Nanobody variants against a Finegoldia hemerythrin-like domain-containing protein

The starting design is a 126-residue nanobody (VHH) that sits against a helical face of a hemerythrin-like domain-containing protein from Finegoldia, mainly through CDR1 and CDR3.

Target sequence: MDSILVLEKEHENISKIIDLMKEKSIEFINSKNINVEFVKSLIFILKEYADKFHHRKEEEILFKKMQEDLGRIGQVMILNGMLVEHEIARGLIFDLGQSIKAYENDKSDENFVEVIGNLMGYRRHLQKHIEKENTVIYPYGKKNLSKERLKEVEDETIKFLEENKELHDDLMKKIEELFNM

Starting design: EVQLVESGGGLVQPGGSLRLSCAASGFFFGIFSMSWVRQAPGKGLEWIGRISIKGTTSYNPSLKSLVTISRDNSKNTLYLQMNSLRAEDTATYYCARYSSYFDDEEEDGVDDLDYWGQGTTVTVSS

This is the structural model for those sequences.
């Protein structure tokens, strides 16, 4: 199994979700109403799939090995780059959660705009983040980690996927449901 | 749209048992805590109980021995099992959803219920 290919496939799924966020934002603007149930469902998926299933797997497996083994360049890429970008993404999910709660309680233009802003902010952040990982970070790790360390990445990834199979299957069903909302 | 549709009501003899179902659609059922509430004719709302996303239940102490709430997230369905029914259990029974979701905490009772079904009527009579 190729762990980087698994991560890139997850990026394809996340890219479809953030494209849907744009499409829904246009719908919300045109209707002057936010589908609160869609946003609540989206937040769950962002937390459980994009953050817990994808980003934390990167942090605990591939990125940990790159940080430990690839010297100053690896440390800059991971500690100063990707881990910071993951925390920014977590903050954007939190902000979206706060803004949808505020909108639900008071459907003013101000609260409407904050929800749209958080949706589009998360989308743009994740688009750039995914591009960096696919075109720079993952190739660098694949090229520069030893065969032994890449084997550890593969073994740990298999274990993670096996331990989380039910969660993953459920999340795939929920992502499909989100697209039908 | 969020929909909650109760079924299983009807006429039952005193001492009998009945299972109510609530079919949910339009939202991610498994990430919301759910409740059963009843209203006897001419009376106020009476909270029956709550079931969390993980299946943990909390009940109105006065009804605890008579009712069991369960859920099947794969079928998007909430259940209320009632046993040893009495005439005073005659009521309209409502399925309802708590506004909090996922990891949010919620309180017992009816204060945070945001969507309600139309209700199903249970009549306990000989």

Residues are numbered sequentially along each chain, not by an antibody scheme. All structures and effects on binding come from a computational model and its assessment of the interface, not from measurement.

In the binder's CDR1, Phe28 lies against target Ser41, Phe44, Ile45, Lys174 and Glu177, while Ile31 meets target Phe44 and Phe32 meets target Lys40. In CDR3, Arg97 forms a salt bridge with target Glu37, the Ser99 backbone hydrogen-bonds to target Lys40, Tyr101 rests on that lysine, and Phe102 covers target Phe44, Lys47 and Glu48. Each binder mutant is compared with the template, meaning the best design so far.

1. The mutant R97L, S99L, Y101F is predicted to bind more weakly than the starting design. It has no reliable pose, so its new contacts are unknown. Leu97 cannot keep the salt bridge to target Glu37, and all three mutations remove polar groups near target Lys40. The lost charge pair is a plausible cause, but no mutation is tested alone.

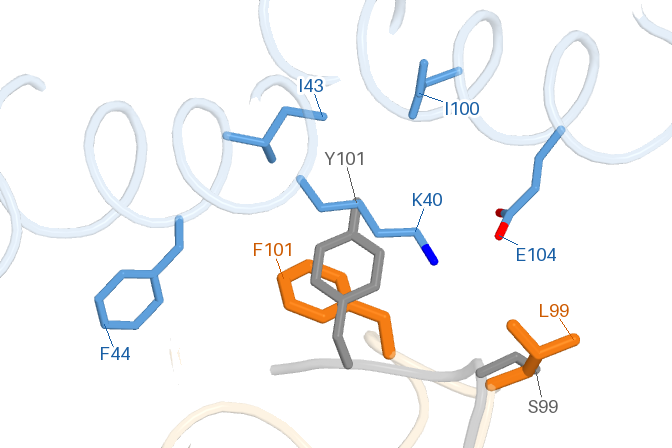
Y101F and S99L are laid onto the template's pose near target Lys40, Ile43 and Phe44, with old side chains gray, new ones orange and target residues blue. Each close-up shows one of several predicted models, with close polar atoms joined by dashes; the discussion ignores those that don't recur across predictions.

2. Together, I31E and R97K are predicted to be harmful. The mutant cannot be placed with confidence. Glu31 would put a carboxylate where isoleucine meets the nonpolar ring of target Phe44, and Lys97, though still positive, may not reproduce arginine's pairing with target Glu37.

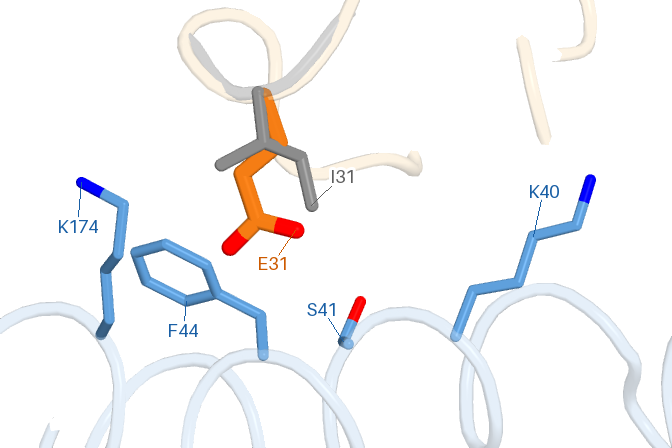
I31E is overlaid on the template's pose beside target Ser41, Phe44 and Lys174.

3. F27L is inferior by the score, and the starting design remains the template. Phe27 of CDR1 only grazes target Glu37, and the mutant has no dependable pose, so the contacts do not explain the loss. The ring may help to shape its own loop.

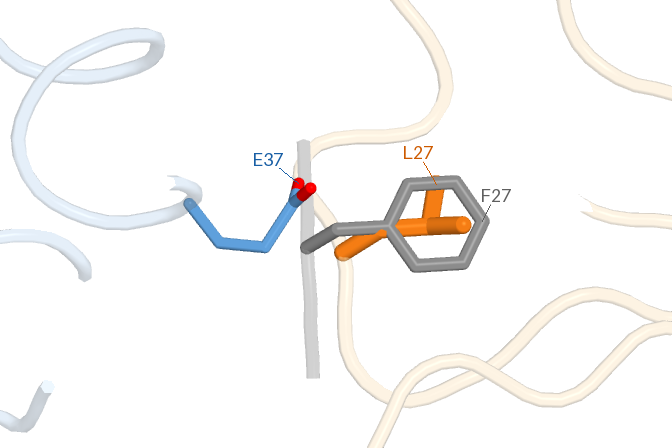
F27L is shown next to target Glu37.

4. Y101W is predicted to stabilize the complex and is carried forward. Trp101 keeps tyrosine's contact with target Lys40 and also reaches target Ile43, while the backbone hydrogen bond from binder Ser99 to that lysine disappears. The larger ring probably buries enough nonpolar surface to outweigh that loss in this setting.

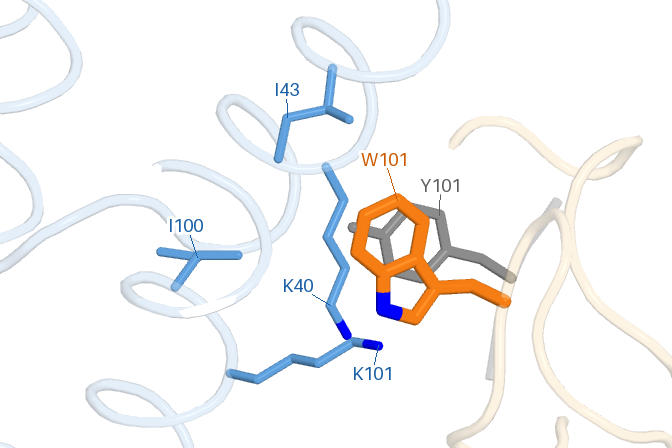
Y101W is shown among target Lys40, Ile43, Ile100 and Lys101.

5. Combining R97N with D103Q is predicted to be severely damaging. In the template these CDR3 residues form salt bridges, Arg97 with target Glu37 and Asp103 with target Lys47. Neutral amides can preserve neither charge pair, which may be why no credible pose emerges.

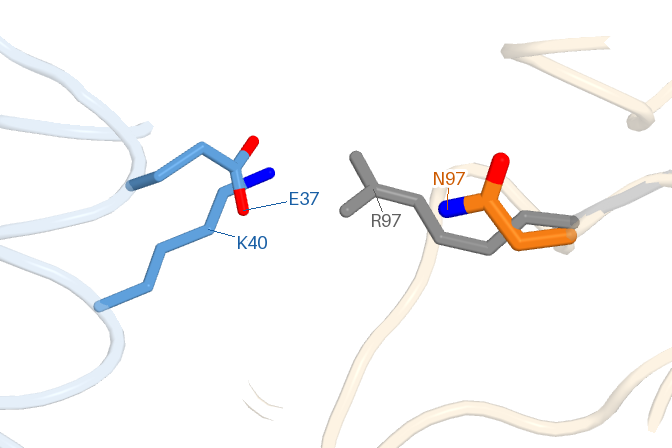
R97N is superimposed on the template's pose with target Glu37 and Lys40.

6. With I31Q and W101Q, the nanobody is predicted to bind far more weakly. Its placement is uncertain. In the template, Ile31 lies on target Phe44 and Trp101 on target Lys40 and Ile43, and flexible, polar glutamines are presumably poor substitutes for this nonpolar packing.

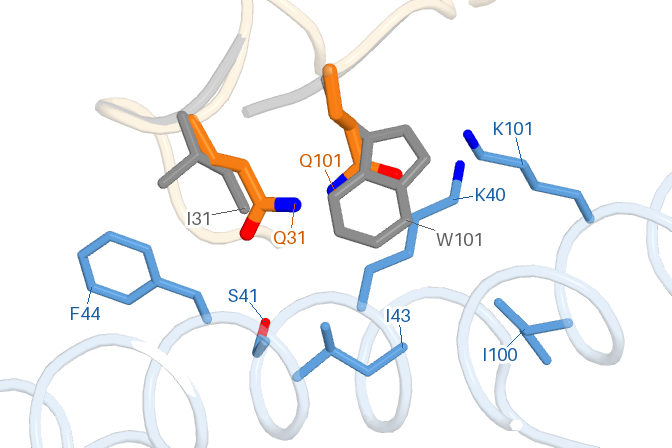
W101Q and I31Q are laid onto the template's pose near target Lys40, Ile43 and Phe44.

7. W101T alone is predicted to destabilize the complex greatly. No trustworthy pose results, but threonine seems too short to span target Lys40 and Ile43 as tryptophan does. This single mutation suggests that binder position 101 needs a large ring.

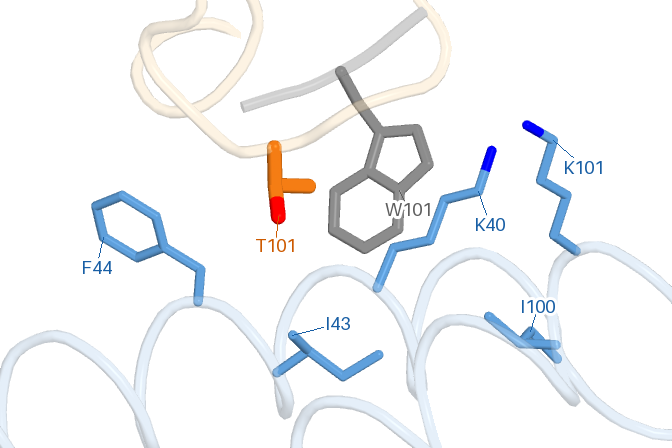
W101T is shown with target Lys40, Ile43, Phe44 and Lys101.

8. D104G is predicted to be tolerated, leaving the score about the same, and is not adopted. Asp104 of CDR3 forms a salt bridge with target Lys101, whereas Gly104 makes no lasting contact. The bridge appears to contribute little, as is common when water competes for both charges.

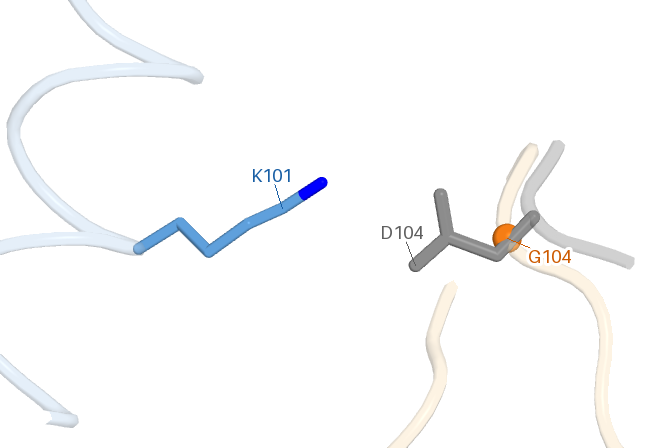
D104G is shown opposite target Lys101.

9. The triple mutant F32M, D103L, D104K is far inferior by the score. Its pose is unresolved. In the template, Phe32 only brushes target Glu37 and Lys40, while Asp103 and Asp104 pair with target Lys47 and Lys101, respectively. Since D104G is tolerated, losing the second bridge is an unlikely explanation by itself. Repulsion between binder Lys104 and target Lys101, loss of the first bridge or removal of the Phe32 ring could each contribute.

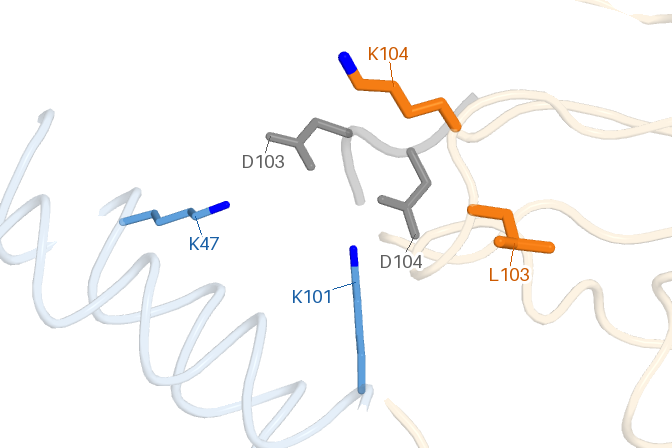
D104K and D103L are overlaid on the template's pose beside target Lys47 and Lys101.

10. F28L, I31P and R97L are jointly predicted to be very harmful, so the template still carries only Y101W. No pose is reliable enough to read. Leucine may cover less of the patch that binder Phe28 occupies on target Ser41, Phe44, Ile45 and Lys174, proline may distort CDR1 beside target Phe44, and Leu97 cannot pair with target Glu37. These effects cannot be separated.

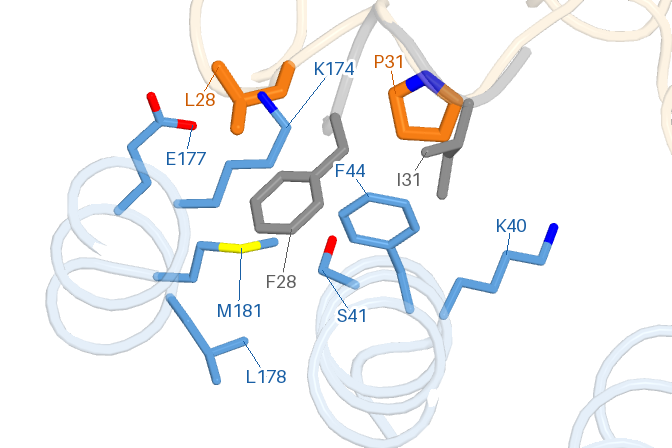
F28L and I31P are superimposed on the template's pose near target Ser41, Phe44 and Lys174.

11. F28Q with F102G is predicted to be advantageous, and both mutations enter the template. Gln28 gives up phenylalanine's contacts with target Phe44 and Ile45, but hydrogen-bonds to target Ser41 and the backbone of target Lys174, and lies against target Glu177. Gly102 only skims target Phe44, where the former ring covered target Phe44, Lys47 and Glu48. Elsewhere, binder Ile31 gains contacts with target Ser41 and Lys174, and Ile53 of CDR2 reaches target Phe44. Removing two bulky rings may let the loops settle differently, although neither mutation can be credited alone.

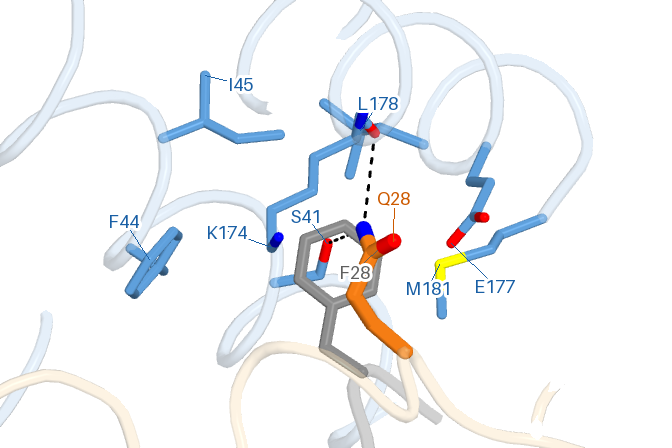
F28Q is shown among target Ser41, Phe44, Ile45, Lys174 and Glu177.

12. The reversion W101Y is superior by the score and is kept. In the template, Trp101 now lies against target Lys40 and Lys101 and hydrogen-bonds to the backbone of the former. Tyr101 instead contacts target Lys40 and Ile43. The order of the two rings is opposite to that in mutant 4, so the preference seems to depend on the surrounding residues. In both comparisons, the favored ring is the one that reaches target Ile43.

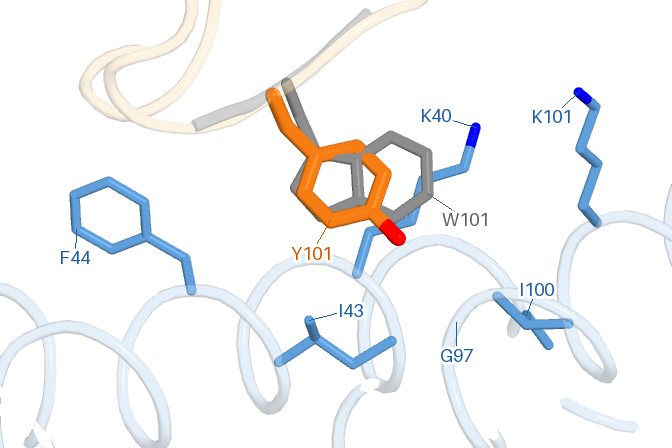
W101Y is shown with target Lys40, Ile43, Phe44 and Lys101.

13. The mutant Q28M, I53F, Y101W is predicted to bind more tightly and becomes the template. Met28 loses glutamine's hydrogen bonds but stays against target Ser41, Lys174 and Glu177 and adds target Leu178, a suitable partner for its nonpolar chain. Phe53 takes over isoleucine's contact with target Phe44, pairing two aromatic rings. Trp101 leaves target Ile43, regaining target Lys101 and the hydrogen bond to the backbone of target Lys40. Because tryptophan alone is the poorer choice in the preceding comparison, the gain probably involves Met28, Phe53 or both.

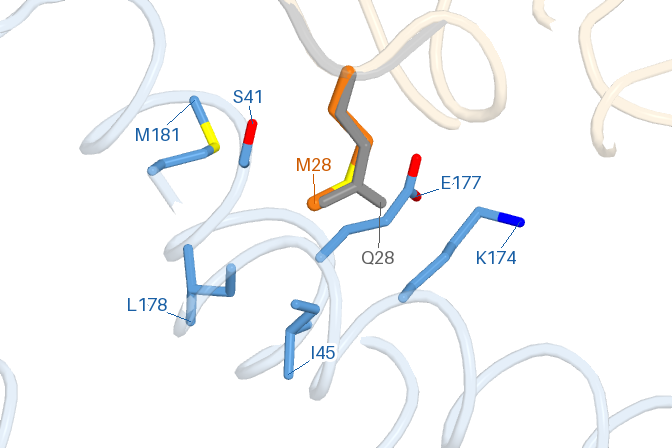
Q28M is shown among target Ser41, Lys174, Glu177 and Leu178.

14. F32S is predicted to destabilize the complex and is dropped. Phe32 makes only glancing contact with target Glu37 and Lys40, and Ser32 has no persistent partner on the target. So small a change in contacts hardly explains the result, and the ring may instead support the neighboring binder loops.

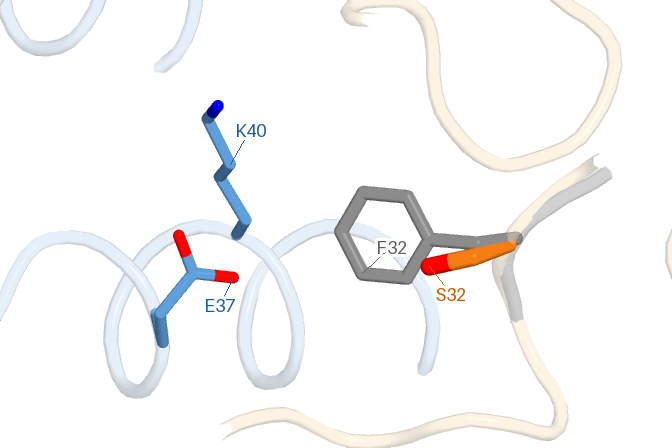
F32S is shown beside target Glu37 and Lys40.

15. Pairing F53A with G102Y is predicted to be damaging, and the template is unchanged. Ala53 no longer reaches target Phe44, while Tyr102 lies against target Lys47 instead of skimming target Phe44 as glycine does. The new contact may fail to repay the lost aromatic packing, or bulk at binder position 102 may itself be unfavorable.

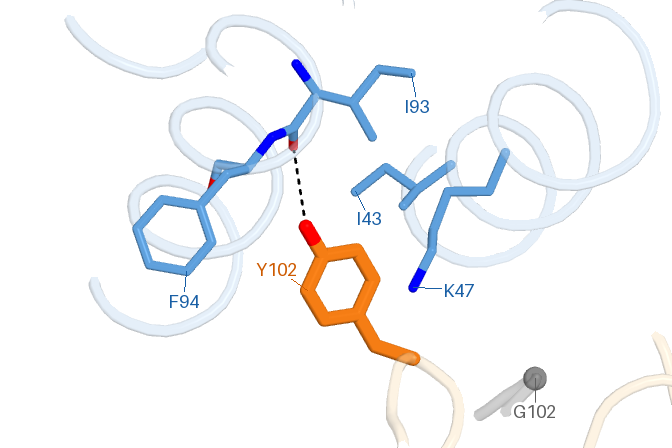
G102Y is shown near target Ile43, Lys47, Ile93 and Phe94, with the template binder laid onto the mutant's pose.

The best design overall is mutant 13, which differs from the start by F28M, I53F, Y101W and F102G. It is far superior to the starting design by the score, and its interface is predicted with confidence.

Final design: EVQLVESGGGLVQPGGSLRLSCAASGFMFGIFSMSWVRQAPGKGLEWIGRISFKGTTSYNPSLKSLVTISRDNSKNTLYLQMNSLRAEDTATYYCARYSSWGDDEEEDGVDDLDYWGQGTTVTVSS

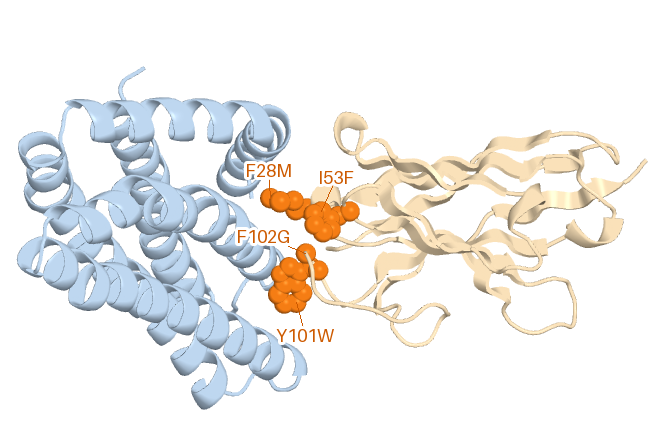
The whole final complex is shown with the target pale blue, the binder pale orange and the side chains that differ from the start as orange spheres.

Against this target, the predictions favor nonpolar packing around target Phe44 and Lys40, bordered by complementary charges. The clearest preference is for a large aromatic residue at binder position 101, either tryptophan or tyrosine according to context. The binder's Phe27 and Phe32 are also favored despite their light contacts. Evidence from combined mutations supports methionine at binder position 28 reaching target Leu178, Ile31 and Phe53 against target Phe44, and glycine at binder position 102.

Among charged residues, the predictions favor keeping binder Arg97 opposite target Glu37, and binder Asp103 near a target lysine (Lys47 in an earlier template, Lys52 in the final design), although neither is mutated alone. The salt bridge from binder Asp104 appears dispensable. The predictions disfavor small or polar replacements for the binder's rings at 32 and 101 and, less certainly, polar residues or proline at 31 and any replacement of Arg97.